# Designing a minibinder against a 3-keto-disaccharide hydrolase domain

A protein surface built largely from loops, with charged groups lying among aromatic rings, poses an awkward chemical problem. Covering a ring can be favorable, but covering the charge beside it strips away water that the binder must somehow replace. The site considered here was such a surface, on a 3-keto-disaccharide hydrolase domain-containing protein from the Bacteroidota/Chlorobiota group.

Target sequence: MQTNFKYALLLFLAFGLSNLVSAQKMDNEKNEDWISLFNGKNLDGWKVGNHADTFSVSDGAIKVAGPTAHLFYEGELENHDFTNFEFKATVMTKPGANSGIYIHTAYQEDGWPSQGYEVQVNNSQEDWKRTGSLYGIVDIRETYVKDNEWYTEYIKVEGKRIIVKINDIVTVDYTEPDNPKRGEGEKNRVLGSGTFALQGHDPGSVVFYKDIRVRLLP

The starting design was a helical minibinder of 64 residues: GELSEEEAKEMLKQIKEYQEARDEGEADEDVPDELRMFIGMTEEELRSLSAALLQRLAELKAAR

Backbone model:
């Protein structure tokens, strides 16, 4: 009796430990599946149209400060053409800053990227559409994070579904309808495939991005 | 000519007022006279104008 209980307890402990190791393995494999899009040192793999001076690298982060410009991922991963993915970046805004993360977009030398969607970065600017909005589609009035504090902006695209999280708070869960209603000049605000871009809005909008990573989905 | 600091600030305020009115569902015919210049502009066009005005203000500040 006592010997059988001793072996049964060891089996439960070994089973529990095996589950912990398996969970740790799965968590490590998820972390290893995340691929960095930013090397922390320079803008290799990224392209700016006009006003390249808006983007620089400072202390392991991309600093956004300057005239209107956009920084496009043009590295070799997936030939910078992503369909289904999870994306995350660690972001910090200075007071009054406006920025954004584009998905399913394409390089554009001037203006605002016309293709894909923008996930907003704005904690205190006069534009009421706040951080975690799917800009002009599902807009957020609440502010979940503060200027001068680092937070995580997470974007998942799977089929026609877009999920946005700010520090694990789901701000957007949007399913694009067939033939979505779009205004004049916004007809390319649709899912497809494409790259990422970071927005430089205006000289008063100072933002930092680091730990920019993507995890591919089938 | 080029916009003065006061003109740029006033236009930024007006763009914000128009965007808020449109987002709240106001019809174009109910838009105040001073905001009618923005009727028909896309969200992207309004953002571009706002960014240009902020750029202008930054230039004026640097010239002081």
């Amino acid at each position: 009796m006592q010997t059988n209980f001793k072996y049964a307890l060891l089996l439960f402990l070994a089973f529990g430990l095996s589950n912990l190791v398996s969970a740790q393995k799965m968590d490590n494999e998820k972390n290893e599946d995340w691929i960095s899009l930013f090397n922390g040192k320079n803008l290799d793999g990224w392209k700016v149209g006009n006003h390249a001076d808006t983007f620089s690298v400072s202390d392991g982060a991309i600093k956004v400060a300057g005239p209107t410009a956009h920084l496009f991922y043009e590295g070799e991963l997936e030939n910078h053409d992503f369909t289904n993915f999870e994306f995350k970046a660690t972001v910090m805004t200075k007071p009054g800053a406006n920025s954004g993360i584009y998905i399913h977009t394409a390089y554009q030398e001037d203006g605002w990227p016309s293709q894909g969607y923008e996930v907003q970065v704005n904690n205190s600017q006069e534009d009421w559409k706040r951080t975690g909005s799917l800009y002009g589609i599902v807009d957020i009035r609440e502010t979940y994070v503060k200027d001068n504090e680092w937070y995580t902006e997470y974007i998942k695209v799977e089929g026609k579904r877009i999920i946005v999280k700010i520090n694990d708070i789901v701000t957007v869960d949007y399913t694009e309808p067939d033939n979505p209603k779009r205004g004049e000049g916004e007809k390319n605000r649709v899912l497809g495939s494409g790259t990422f871009a970071l927005q430089g809005h205006d000289p008063g909008s100072v933002v930092f991005y680091k730990d920019i990573r993507v995890r591919l989905l089938p | 000519g080029e916009l003065s600091e006061e003109e740029a600030k006033e236009m930024l305020k007006q763009i914000k007022e128009y965007q808020e009115a449109r987002d709240e569902g106001e019809a174009d015919e109910d838009v105040p006279d001073e905001l009618r210049m923005f009727i028909g502009m896309t969200e992207e066009e309004l953002r571009s104008l706002s960014a240009a005005l902020l750029q202008r203000l930054a230039e004026l500040k640097a010239a002081r």

All structures and changes in binding came from a computational model that scored predicted interfaces; none was measured. Each candidate was made from, and compared with, the best design so far, called the parent. The first parent was the starting design, which could not be placed on the target with confidence.

## Helix 3 and the surface around target W112

The first candidate carried E44N, in binder helix 3, and was predicted to strengthen binding. The binder now took up a definite position, with N44 resting against target W112. A neutral amide may have been easier than a carboxylate to seat beside that ring, although there was no reliable earlier structure for comparison. This candidate became the parent.

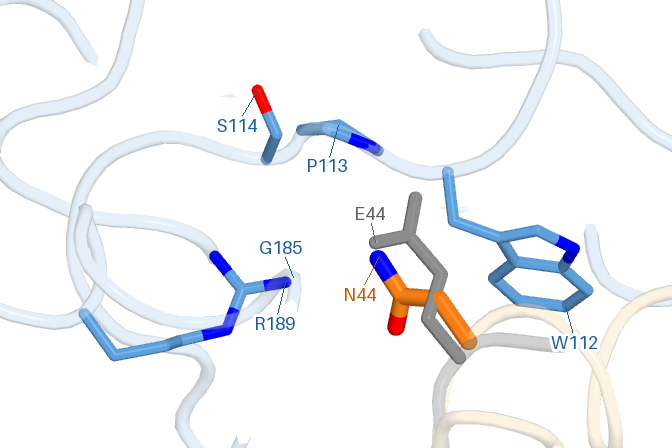
E44N is shown with the old side chain in gray, the new one in orange, and target W112, P113, S114, G185 and R189 in blue. Only one of the repeated predictions is pictured each time, with dashes for its possible hydrogen bonds; the text follows the consensus of the predictions, so the two can differ.

The next combined E20L in helix 1 with R47M and S48M in helix 3, and was far inferior by the score. In the parent, binder R47 lay against target W112 and Y135 and formed a salt bridge with target E118. Binder S48 hydrogen-bonded to W112, while binder E20 grazed target W128. With all three replaced, the model could no longer dock the binder convincingly. The failure could not be assigned to any one mutation, and none was kept.

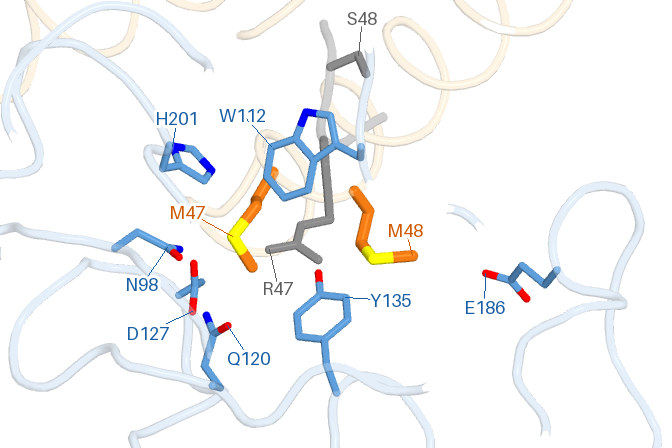
R47M and S48M are shown with target residues including W112, Y135 and H201.

R47S on its own was predicted to weaken binding greatly. Again no trustworthy complex emerged. Arginine can lay its long chain and flat guanidinium group against aromatic rings while pairing with a carboxylate, and serine can do neither. Methionine also lacks the charge, so the loss of R47 may have been enough to explain the preceding result too. The parent retained its arginine.

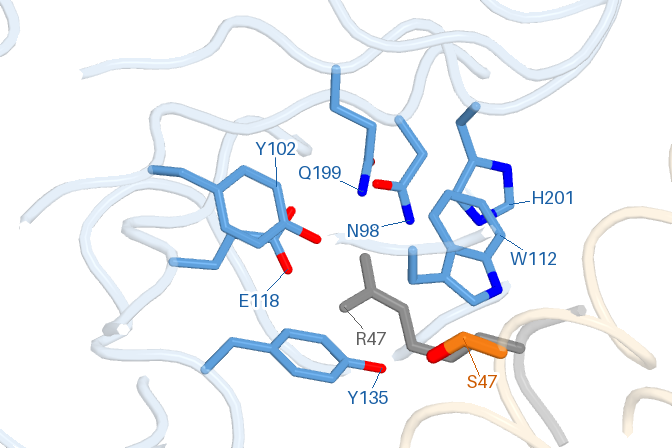
R47S is shown among target residues including Y102, W112, E118 and Y135.

## Helix 1 beside target Y135 and W128

Q19M, in helix 1, gave a candidate that was superior by the score. Binder Q19 had made no consistent contact, whereas M19 just reached target Y135. Elsewhere, binder N44 gained a hydrogen bond to the backbone of target P113, and binder S48 lost its bond to W112. A flexible nonpolar side chain suits the edge of a tyrosine, but so light a touch may not explain the whole gain. The mutation was carried forward.

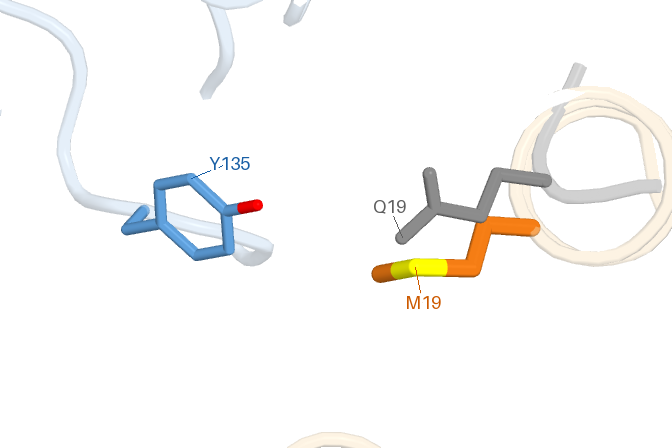
Q19M is shown with target Y135.

E20L, now tried alone, was predicted to weaken binding. In this parent the glutamate sat against target W128, and leucine did the same, so the contacts did not explain the difference. Making the neighbor of a tryptophan more hydrophobic brought no benefit here, and E20 stayed.

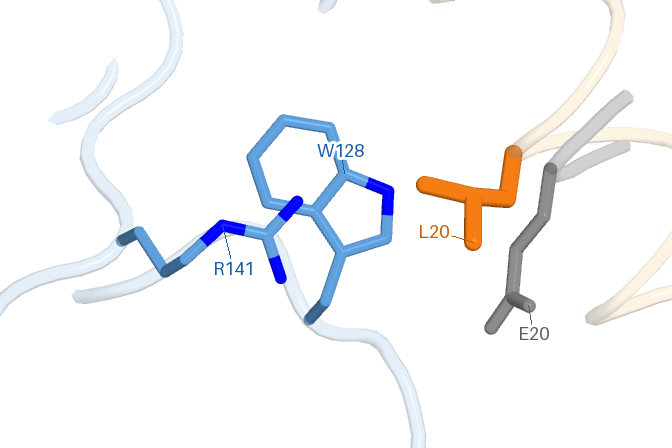
E20L is shown with target W128 and R141.

## Along helix 3, from target P203 to E186

The candidate with Q55N proved far inferior by the score. Like the glutamine before it, binder N55 leaned on target P203, and it added a hydrogen bond to target T68. Binder S48 also regained its bond to W112, and binder A51 settled against that ring. These extra contacts gave no account of the loss, and they showed that a busier interface need not be a more favorable one. The mutation was dropped.

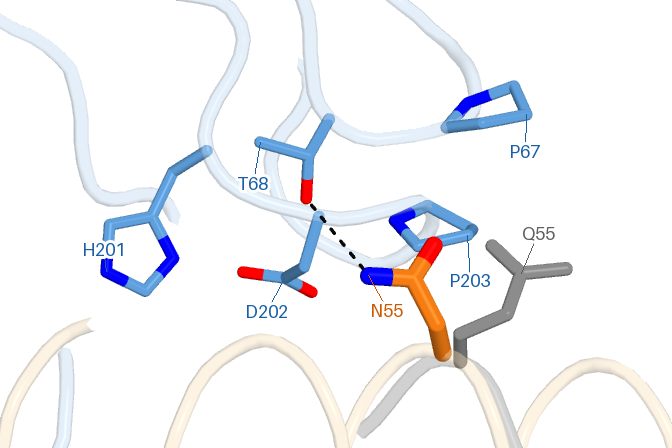
Q55N is shown with target P67, T68, H201, D202 and P203.

For S48D, the prediction was much weaker binding. The parent's serine only brushed target W112, while aspartate pressed against it and formed a hydrogen bond. One plausible reading is that this bond did not repay the cost of partly removing a carboxylate from water. The parent was unchanged.

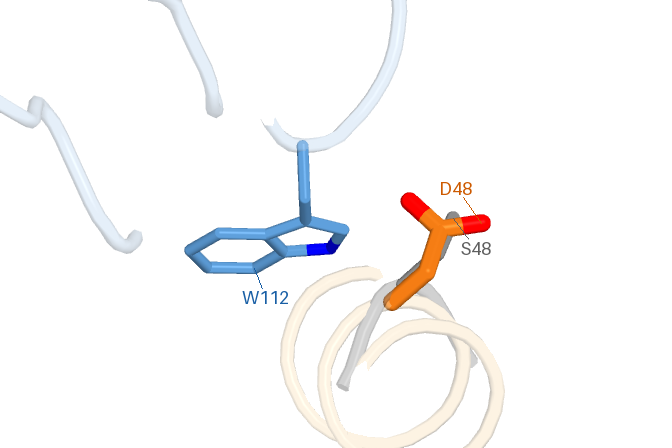
S48D is shown with target W112.

E43M, near the start of helix 3, was predicted to strengthen binding. Binder E43 had rested on target Y135, with its negative charge close to that of target E186. Methionine touched both only lightly, which suggests that relief of repulsion mattered more than close packing. Binder T42 also came to lie against target E184, the S48 bond to W112 returned, and the N44 bond to P113 disappeared. This candidate took over as parent.

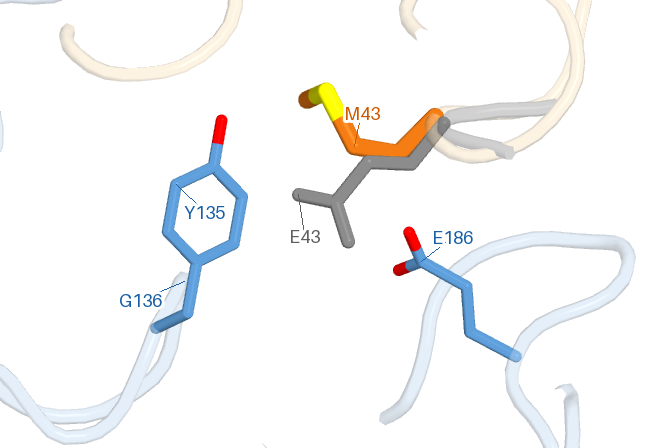
E43M is shown with target Y135, G136 and E186.

S48D was then repeated on the new parent and was inferior by the score. This time both serine and aspartate hydrogen-bonded to target W112, so the charge bought no new interaction. The penalty was smaller than before, but both results were consistent with a preference for a neutral group beside this ring. S48 remained.

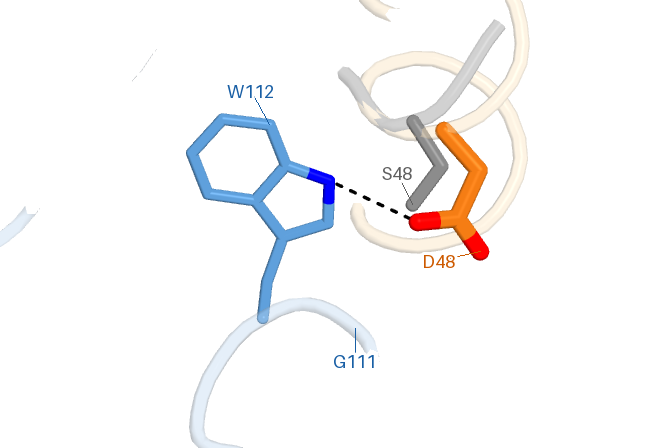
S48D is shown beside target W112 in the binder carrying M43.

## Around target D202, and the flanking binder positions

L54R, farther along helix 3, was predicted to weaken binding. Binder L54 had lain against target D202. Arginine kept that contact, reached target Q125, formed salt bridges with target E126 and D202, and hydrogen-bonded to the backbone of target G96. In addition, binder R47 bonded to target Q199 and binder A51 met W112. The charges looked well matched, but the costs of dehydrating them and ordering a long side chain may have outweighed the pairing. The candidate was set aside.

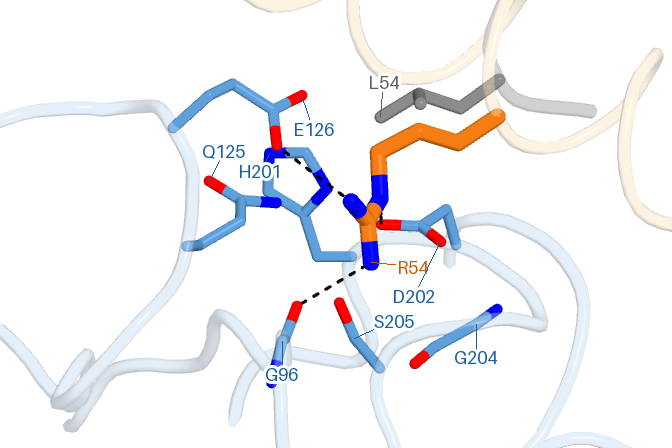
L54R is shown with target residues including G96, Q125, E126 and D202.

A candidate combining E26V, M43P and L54R was inferior by the score. Binder position 26, in a loop, had no lasting target contact with either side chain. P43 sat against target E186, in place of methionine's light contacts with Y135 and E186. R54 lay along Q125 and D202 but formed a salt bridge only with E126. Target W112 gained a backbone hydrogen bond from binder N44 and contact with A51, while binder D23 lost its hydrogen bond to target W128. That loss, or the constraint that proline places on a helix, could have contributed, but the effects were not separable. The parent stood.

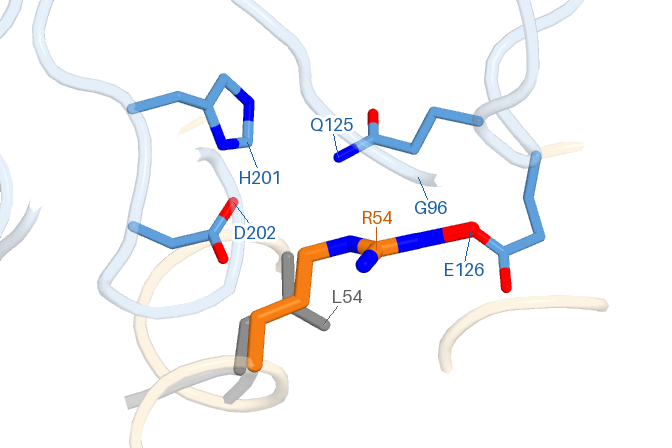
L54R, from the triple mutant, is shown with target G96, Q125, E126, H201 and D202.

E17N, in helix 1, left predicted binding about the same. Neither side chain engaged the target consistently, which fitted a position outside the interface. The mutation was not adopted.

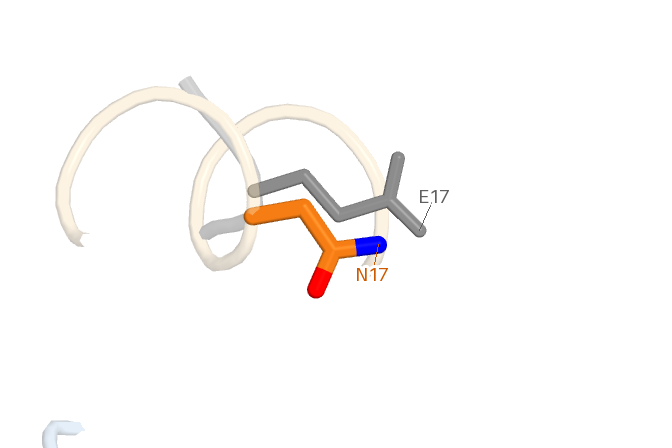
E17N is shown with no target residue near enough to be drawn.

With L54A, binding was predicted to weaken sharply. Alanine still touched target D202, as leucine had, so the contact partner was unchanged. Presumably a methyl group filled too little of the space. Arginine's milder penalty at this position also fitted a need for bulk. The parent kept L54.

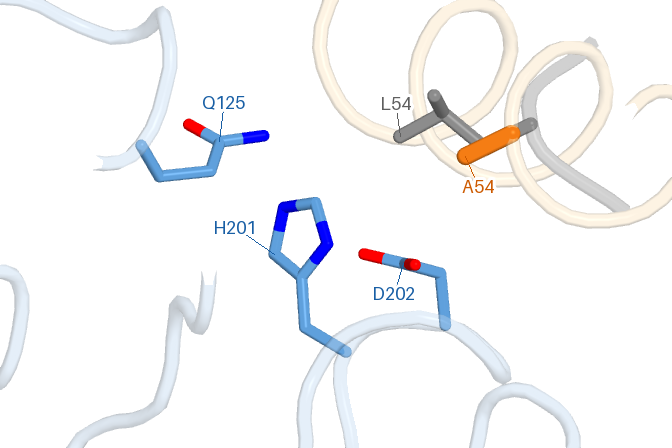
L54A is shown with target Q125, H201 and D202.

E24D, S50M and L54R together made a candidate that was superior by the score. In helix 1, binder E24 had scarcely reached target R141, whereas D24 formed a salt bridge with it. Binder S50 had lacked a stable contact, but M50 lay across target D127 and H201. R54 again contacted Q125 and paired with E126 and D202, now with hydrogen bonds to the backbones of target G96 and G204. The N44 backbone bond and the A51 contact with W112 appeared as well.

Because L54R alone had been unfavorable, the gain seemed to depend on one or both of its companions. They may have given the arginine a better setting, or simply outweighed its cost. All three mutations passed into the new parent.

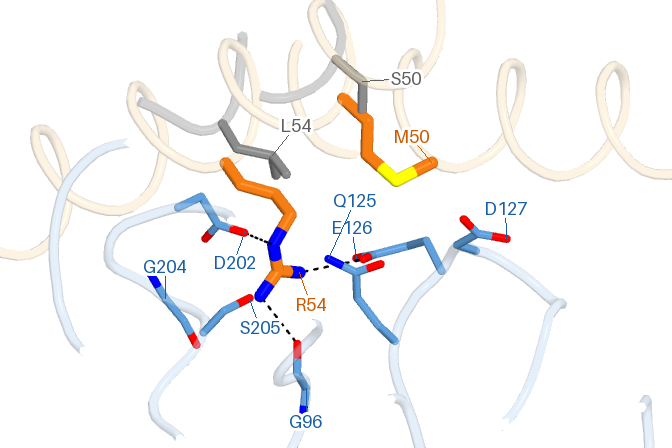
L54R and S50M are shown with target residues including G96, E126, D127, D202 and G204.

Q55T came out roughly level with the parent by the score. Threonine preserved the contact with target P203, although binder A58 lost its own contact with that proline. Since threonine is also shorter than glutamine, shortening alone seemed a poor explanation for the earlier Q55N result, though the two were tested on different parents. Q55 was retained.

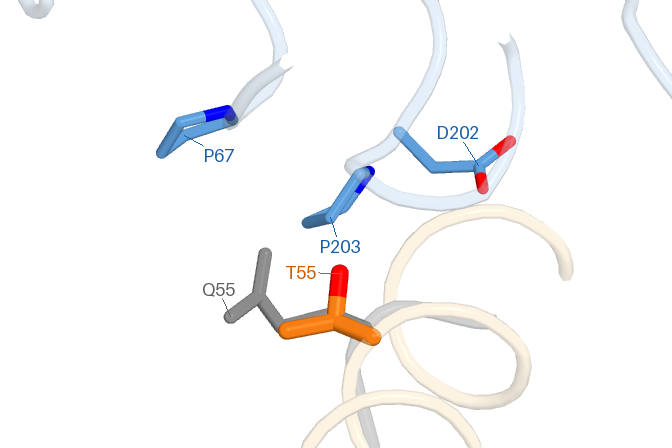
Q55T is shown with target P67, D202 and P203.

## The interface as a whole

The best design carried Q19M, E24D, E43M, E44N, S50M and L54R. It was far superior to the start by the score, and its interface was predicted with confidence.

Final sequence: GELSEEEAKEMLKQIKEYMEARDDGEADEDVPDELRMFIGMTMNELRSLMAALRQRLAELKAAR

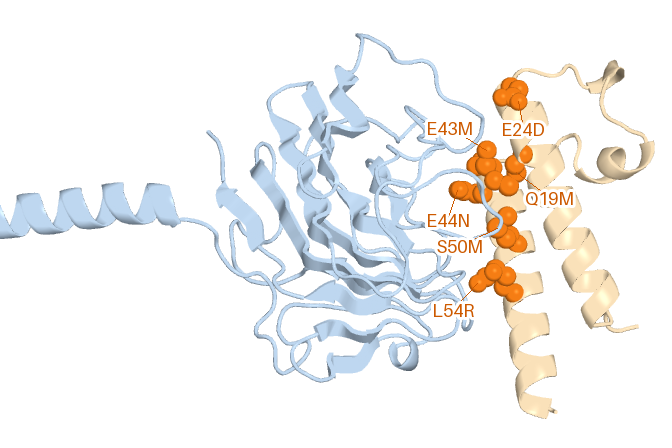
The whole final complex is shown with the target in pale blue, the binder in pale orange, and the side chains that differ from the start as orange spheres.

The predictions favored a binder whose helix 3 carried much of the interface. The clearest requirement was arginine at position 47, lying against target W112 and Y135 and paired with E118. Around W112, the preferred design had small neutral residues, namely binder N44, S48 and A51. Position 54 needed bulk near target D202, and arginine there was favored only in the company of binder M50 and D24. Glutamine or threonine served at position 55, against target P203.

Helix 1 supplied a second, more charged patch. Binder E20 and D23 covered target W128, D23 and D24 paired with target K129 and R141 respectively, and binder L12 and K16 rested on target E126, although positions 12, 16 and 23 were never varied. Methionine was favored at binder positions 19 and 43, even though neither was among the final interface's firm contacts.

The predictions argued against negative charge at binder positions 43, 44 and 48, and against leucine at 20, alanine at 54, asparagine at 55 or the loss of R47. They also gave no assured reward for extra hydrogen bonds and salt bridges, which appeared in inferior candidates as well as superior ones.